A tryptophan on a helix, with methionine, leucine and many acidic residues nearby, was the most distinctive feature of the site this nanobody faced. The target was a DUF2442 domain-containing protein from Gammaproteobacteria, possibly just one domain of it. All structures and outcomes here were computed, not measured, with the effect of each change inferred from how the modelled interface was rated.

Target: MNTPIDLKLDGKTVARITACSYETPWATGKVEFEDQSLFKKLIAVTSMSSFDLEMDELGLEDDEEERIWNSKLGELGISWDDLKLDHDGRWAISPADSDSQPIFSPRFYESGFMDWRQ

Starting nanobody: QVKLEESGGGSVQAGGSLRLSCAASGHDSSGYIMGWFRQVPGKEREGVARILPILRRTWYADSVRDRFTISQDNAKNTVYLQMNSLKLEDTAIYYCTLRVLRDTTPPGSSTVWGQGTQVTVSS

This is the structural model for those sequences.
């Protein structure tokens, strides 16, 4: 697959992907955004998803869970609605000589890398 | 004002299946938890299953894990509880619940309860 690859959100190119590698079921690539605010938000959304897994193992109840969820969102500077950004159906890649292909479960990291499933 | 509309209860023989539905209206937040509690008369109510749809996270009581599945309608505020391999001990009144996760300083979430639907499992 030729680089750079266009990364699309809702049909609009938002970043370029270089240096791709594949380890089934995941693909990994170096990603370059022009809009750094969007990239930081996507990193925060990824972080929120990872945080959720650990909290389930604590067996917390009702009001304490609510406070922890909302405190983490506040720490990351995102809203509940921002969590829609990583939902399936919104993301695709477009190699230079190929049609757009949907991708799933995109995750974004401060390292400047992302991963996704095909 | 939040409203919950429950359906799908009834009677079934042990080993059978039922599917409960709960449709929510009157809220506009993406941060909410829906789920089911159940109560046998004379006993304390217990949590059965819950879902945080925006994060696609689910929780189950140990007594129902691997037999019950909670899921959502992607386009609507409707959740489903698929109950398989039903046992006599699953007989209870099942209540749908909804809780909006608002960030307030005072804390402000209240659980809204449905009217309940009877599930009866017989041998």
């Amino acid at each position: 697959m030729n680089t750079p690859i266009d990364l699309k959100l809702d049909g609009k190119t938002v970043a370029r992907i270089t240096a791709c590698s594949y380890e089934t079921p995941w693909a990994t690539g170096k990603v370059e955004f022009e809009d750094q605010s969007l990239f930081k938000k996507l990193i925060a959304v990824t972080s929120m998803s990872s945080f959720d897994l650990e909290m389930d193992e604590l067996g917390l109840e009702d009001d304490e869970e609510e406070r922890i969820w909302n405190s983490k969102l506040g720490e990351l500077g995102i809203s509940w609605d921002d969590l829609k950004l990583d939902h399936d159906g919104r993301w695709a890649i477009s190699p230079a000589d190929s049609d757009s292909q949907p991708i799933f479960s995109p995750r974004f990291y401060e390292s400047g890398f992302m991963d996704w499933r095909q | 004002q939040v409203k919950l509309e429950e359906s799908g209860g009834g009677s079934v023989q042990a080993g059978g299946s039922l599917r409960l539905s709960c449709a929510a209206s009157g809220h506009d937040s993406s941060g909410y938890i829906m789920g089911w509690f159940r109560q046998v008369p004379g006993k304390e109510r217990e949590g059965v299953a819950r879902i945080l749809p925006i994060l696609r996270r689910t929780w189950y009581a140990d007594s129902v894990r691997d037999r019950f599945t909670i899921s959502q309608d992607n386009a609507k505020n409707t959740v489903y509880l698929q109950m398989n391999s039903l046992k006599l001990e699953d007989t209870a009144i099942y209540y749908c619940t909804l809780r909006v996760l608002r960030d307030t300083t005072p804390p402000g979430s209240s659980t809204v309860w449905g009217q309940g639907t009877q599930v009866t499992v017989s041998s």

Numbering is sequential along each chain, and all replacements were in the binder. Initially, its CDR2 laid Leu52, Ile54 and Leu55 over a greasy target patch around Trp69, Trp80 and Leu83, while its arginines paired with surrounding acids.

Round 1 tested Ile54 to Tyr and Arg56 to Ser, and this binder was predicted to bind far more weakly than the start. The model could not place it reliably. Ile54 had rested against the target's Trp80, Leu83 and Lys84, and Arg56 had formed a salt bridge to its Asp86. Extra bulk or lost charge could each have been responsible.

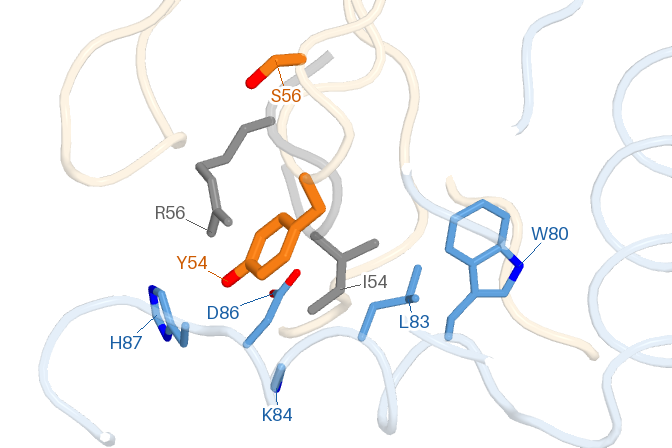
Ile54 to Tyr and Arg56 to Ser near target Trp80, Leu83 and Asp86, with old side chains gray, new ones orange and target residues blue. In every panel, a dashed line is a polar contact in that particular model; the text follows the consensus of the predictions, so the two can differ.

In round 2, the expected effect on affinity of Ser30 to Ala, Ile54 to Val, Val100 to Ile and Arg102 to Ser was beneficial. In CDR1, Ala30 hydrogen-bonded to the target's Asp81 through its backbone and touched Lys84. Val54 kept isoleucine's contacts, including a backbone hydrogen bond to target His87. In CDR3, Ile100 remained peripheral and Ser102 lost arginine's bond to target Asn70. No replacement could be credited alone, and all four were carried forward as the best design so far.

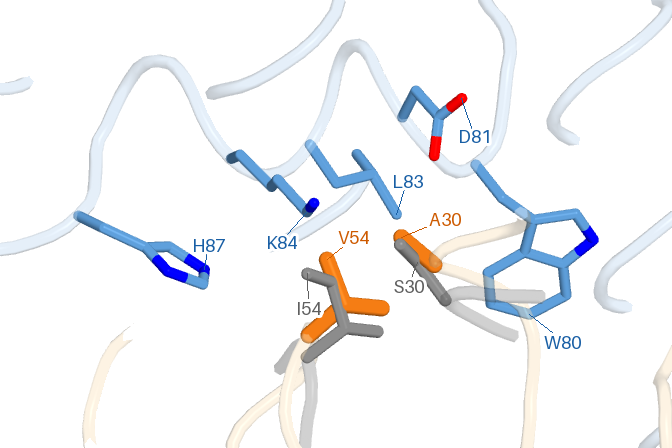
Ile54 to Val and Ser30 to Ala beside target Trp80, Asp81, Leu83 and Lys84.

Round 3 paired Gly31 to Tyr with Ser102 to Asn, and predicted binding went sharply downward. No dependable complex emerged. Gly31 had only grazed the target's Trp80 and Ser102 had no lasting partner, so existing contacts explained little, though a ring may not have fitted in glycine's place.

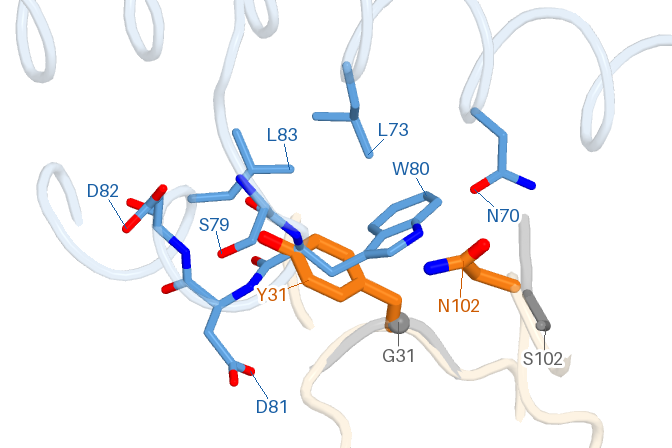
Gly31 to Tyr and Ser102 to Asn, overlaid on the earlier pose, near target Asn70, Trp80 and Asp81.

Applied together in round 4, Val54 to His, Arg99 to Lys, Ser102 to His and Asp103 to Ser strongly disfavored binding in the model. The binder shifted, and of valine's target partners His54 retained only Leu83, perhaps because a polar ring suited that greasy spot poorly. Lys99 formed a salt bridge with target Glu66, but His102 hardly engaged and Ser103 lost the contact with target Asn70.

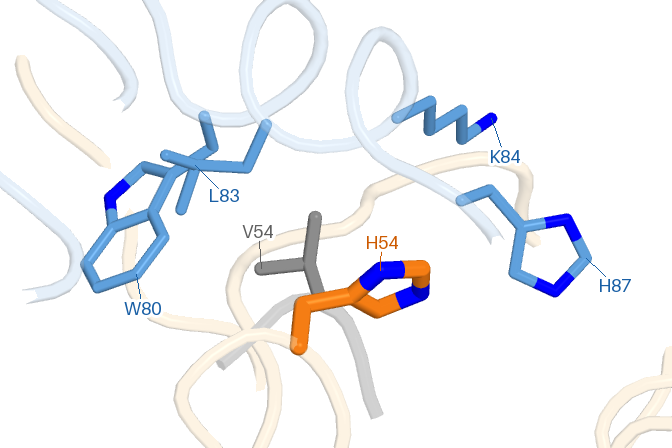
Val54 to His with target Trp80, Leu83, Lys84 and His87.

Round 5 evaluated Asp28 to Asn and Arg57 to Ser, giving a binder expected to be much weaker than the best design so far. Arg57 had reached from CDR2 into the target's acidic cluster of Asp52, Asp56 and Glu65, whereas short, neutral serine only hydrogen-bonded to Asp52. Binder position 28 was marginal either way, so losing the arginine was the likelier cause.

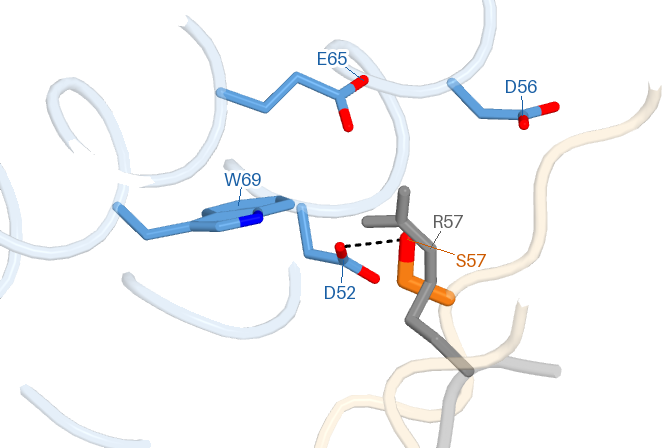
Arg57 to Ser facing target Asp52, Asp56 and Glu65.

For round 6, Ala30 to Ser and Asp103 to Thr had essentially no expected effect on affinity. Ser30 hydrogen-bonded to the target's Asp81 and Lys84, and Thr103 met target Asn70 as aspartate had. Either small residue seemed acceptable at binder position 30, but the round 2 design stayed in place.

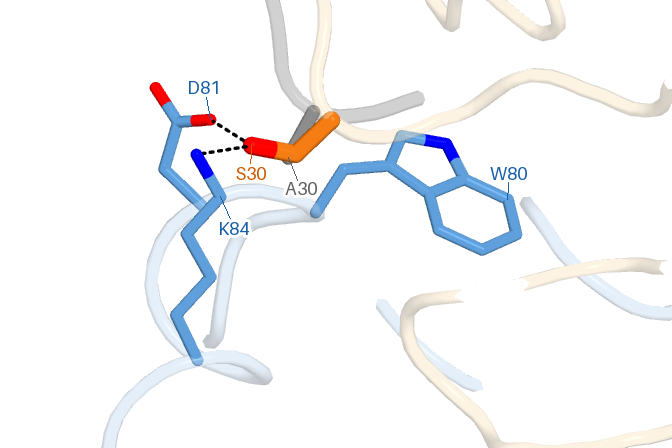
Ala30 to Ser beside target Trp80, Asp81 and Lys84.

With Ile33 to Asp, Leu52 to Ile, Arg99 to Met and Ile100 to Leu in round 7, the predicted direction was steeply downward. The binding mode became uncertain. Ile33 had leaned on the target's Trp69, and Leu52 on both Trp69 and Trp80. Putting an acid against a tryptophan, on an already acidic surface, was one plausible problem.

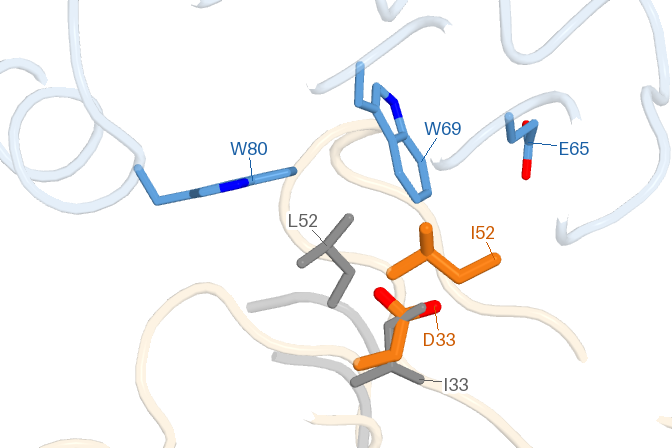
Leu52 to Ile and Ile33 to Asp, overlaid on the earlier pose, near target Glu65, Trp69 and Trp80.

In round 8, Ala30 to Arg, Gly31 to Arg, Arg56 to Lys and Asp103 to Pro were computed to disfavor binding heavily. The model found no convincing placement. Positive charge might seem to suit the target's Asp81, but two long side chains may have crowded the close approach of CDR1, while proline could have constrained CDR3.

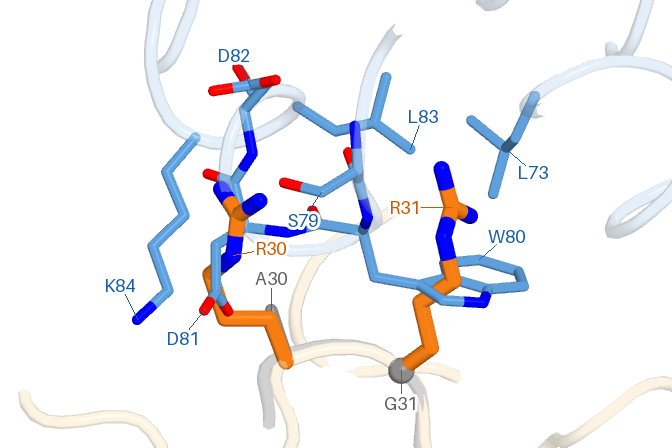
Ala30 to Arg and Gly31 to Arg, overlaid on the earlier pose, near target Trp80, Asp81 and Lys84.

Round 9 tried Ala30 to Gly, Arg50 to Tyr, Arg56 to His and Arg99 to Gly, and this variant was predicted to bind far less well. It could not be positioned with confidence. Arg50 and Arg56 had paired with the target's Asp62 and Asp86 respectively, and removing three arginines probably eroded the attraction to this acidic face.

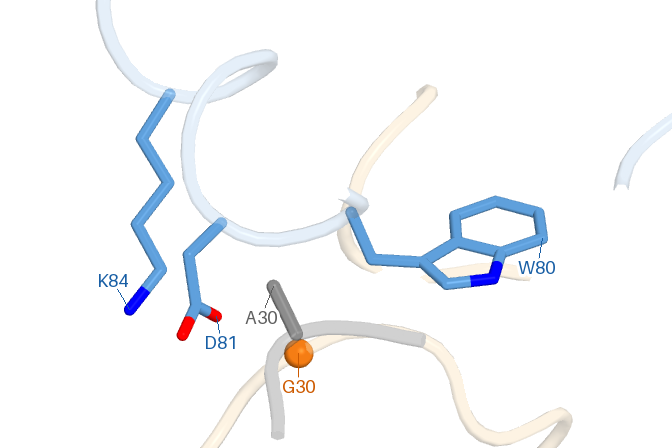
Ala30 to Gly, overlaid on the earlier pose, beside target Trp80, Asp81 and Lys84.

The modelled effect of round 10, Ala30 to Gln, Pro53 to Gln, Arg99 to Tyr and Pro107 to Lys, was very detrimental. No reliable arrangement was found. Of the old residues, only Ala30 had made firm contacts, with the target's Asp81 and Lys84. Crowding there or altered loop shapes without the prolines were possible explanations.

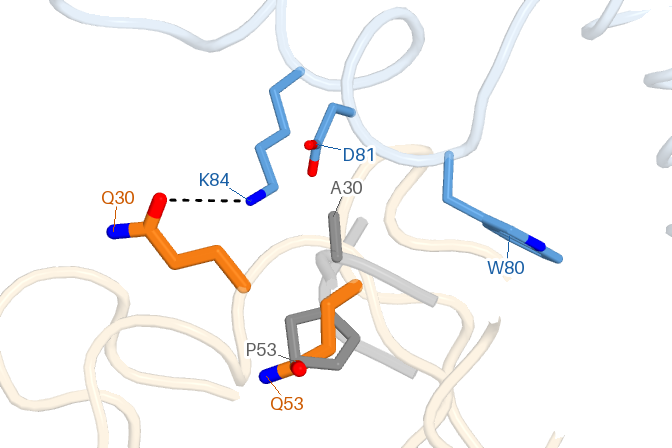
Ala30 to Gln and Pro53 to Gln, with target Trp80, Asp81 and Lys84.

Round 11 combined Ala30 to Met with Val54 to Gln, and predicted binding moved downward. Met30 merely brushed the target's Trp80, having lost Asp81 and Lys84. Gln54 still touched target Trp80 and Leu83 but gave up the backbone bond to His87. Both longer side chains apparently fitted less snugly, at a cost in main-chain hydrogen bonds.

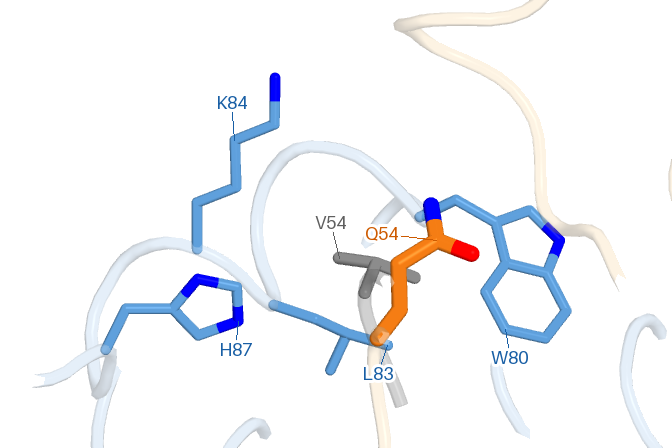
Val54 to Gln with target Trp80, Leu83, Lys84 and His87.

Introduced in round 12, Gly31 to Met, Pro53 to Tyr, Arg56 to Asn and Arg57 to Asn were predicted to work strongly against binding. The complex was too uncertain to interpret. Asparagine lacks the reach and charge with which these arginines had engaged the target's Asp86 and its Asp52, Asp56 and Glu65 cluster, although the other replacements may also have contributed.

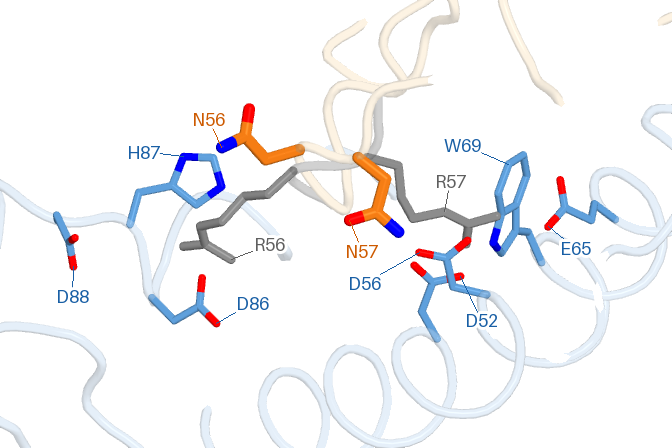
Arg57 to Asn and Arg56 to Asn, overlaid on the earlier pose, near target Asp52, Asp56, Glu65 and Asp86.

Round 13 evaluated Ala30 to Trp, Leu52 to Met, Arg57 to Tyr and Arg99 to Lys, for a binder computed to be far weaker than the best design so far. Its placement was unresolved. Tryptophan was probably too large for alanine's spot against the target's Asp81 and Lys84, and tyrosine could not have supplied the salt bridges of Arg57.

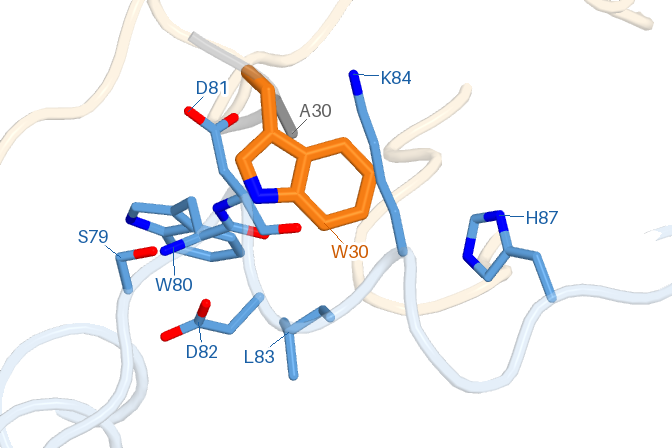
Ala30 to Trp, overlaid on the earlier pose, near target Trp80, Asp81 and Lys84.

In round 14, the effect of Leu55 to Phe and Asp103 to Thr on predicted affinity was detrimental. Phe55 met the same target residues as leucine, including Met48, Trp69, Trp80 and Leu83. However, the binder's Leu52 lost target Trp80, and its Arg56 lost the salt bridge to Asp86. Since Thr103 had been tolerated in round 6, the suspicion fell on the ring displacing its neighbors.

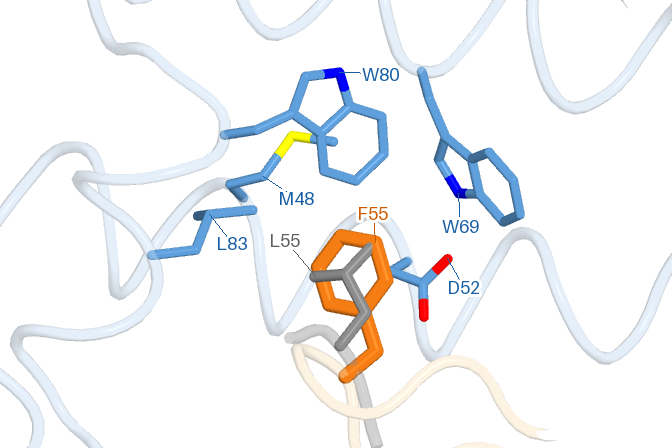
Leu55 to Phe among target Met48, Trp69, Trp80 and Leu83.

Round 15 brought Gly31 to Phe, Ile33 to Phe, Arg56 to Lys and Gly108 to His, and expected binding fell steeply. The model offered no trustworthy docking. Lysine preserved the charge facing the target's Asp86, though not arginine's hydrogen-bonding geometry, and the new CDR1 rings may have crowded target Trp69 and Trp80.

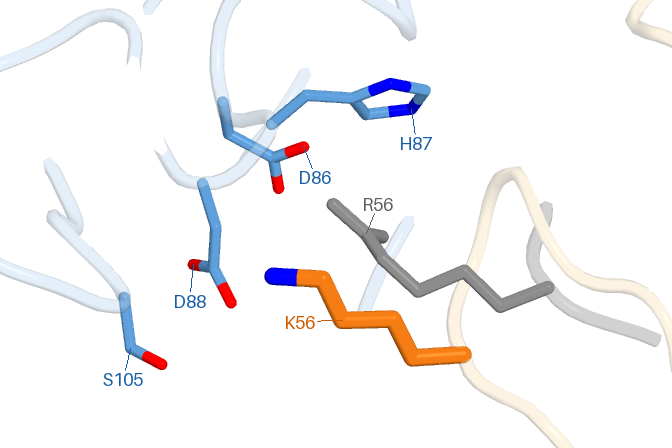
Arg56 to Lys near target Asp86, His87 and Asp88.

Applied in round 16, Thr104 to Gly and Thr105 to Gly favored binding in the prediction. Neither CDR3 threonine had held a steady contact. Now the binder shifted, Gly104 skimmed the target's Asn70 and Gly105 bonded to it through the backbone. Binder Ser102 also hydrogen-bonded to target Glu66, Asn70 and Trp80, while Arg57 lost its salt bridge to Asp52 and bonded to target backbone. Glycine's small size and flexibility plausibly let the loop settle against the helix. Both replacements were kept in the new best design so far.

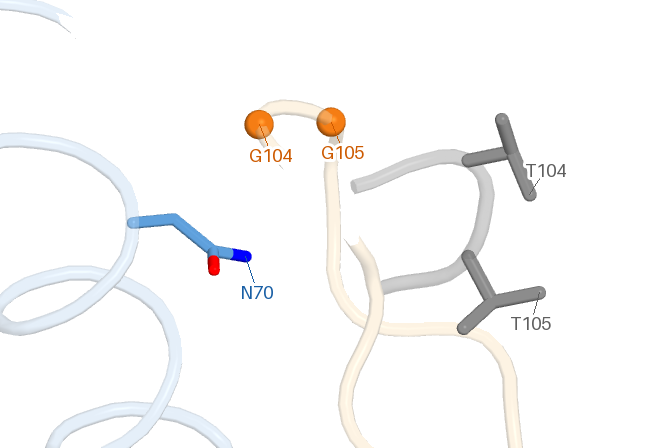
Thr105 to Gly and Thr104 to Gly near target Asn70, with the old binder overlaid on the new pose.

Round 17 tested Gly31 to Gln, Arg50 to Leu, Ser102 to Thr and Gly108 to Leu, and this binder was predicted to bind far more weakly. No credible pose remained. Arg50 had lain along the target's Met55 and Leu58 while bonding to Glu65 and the Asp56 backbone, and leucine could offer only the nonpolar part. Threonine's extra methyl might also have disturbed the hydrogen bonds of Ser102.

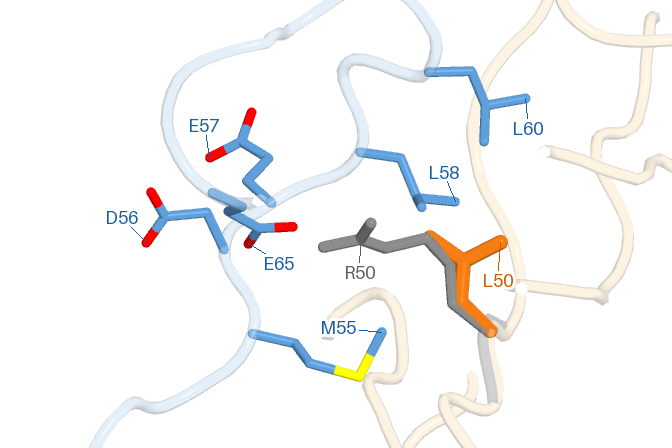
Arg50 to Leu, overlaid on the earlier pose, near target Met55, Asp56, Leu58 and Glu65.

The best design overall came from round 16 and carried Ala30, Val54, Ile100, Ser102, Gly104 and Gly105. Its predicted binding was far better than the start's, with moderate confidence in the interface.

Final nanobody: QVKLEESGGGSVQAGGSLRLSCAASGHDSAGYIMGWFRQVPGKEREGVARILPVLRRTWYADSVRDRFTISQDNAKNTVYLQMNSLKLEDTAIYYCTLRILSDGGPPGSSTVWGQGTQVTVSS

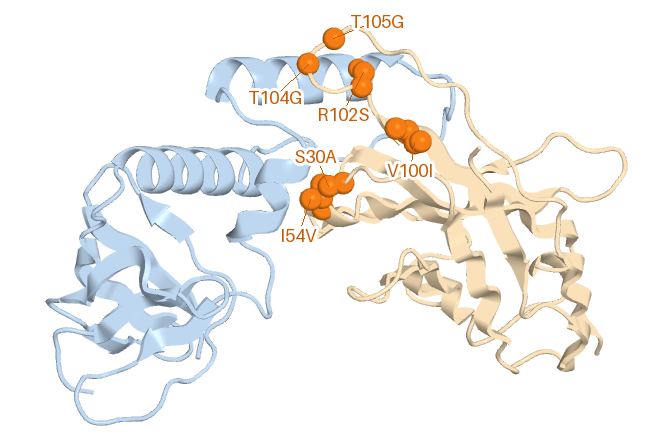
The final complex, with the target pale blue, the binder pale orange and side chains differing from the start as orange spheres.

The predictions favored modest aliphatic side chains at the center: binder Leu52, Val54 and Leu55 around target Trp80 and Leu83, with Leu101 also against Trp80. Beside target Asp81, they favored Ala or Ser at binder position 30, followed by Gly31. The binder's Ile33, Phe37, Trp59 and Trp113 covered the target loop from Met55 to Leu60.

Around that core, the models favored binder arginines: Arg50 for target Glu65, Arg99 for Asp63 and Glu66, and Arg57 for the backbone of Ser49, Phe51 and Leu53. Every variant lacking binder Arg56 also fared badly, although it was not among the final contacts. In CDR3, Ser102 and the glycine pair suited a close approach to target Asn70.

Since replacements always came in groups, the warnings are inferences. The predictions argued against bulk at binder positions 30, 31 and 55, against large or polar residues at 54, and against removing the arginines that faced this acidic surface.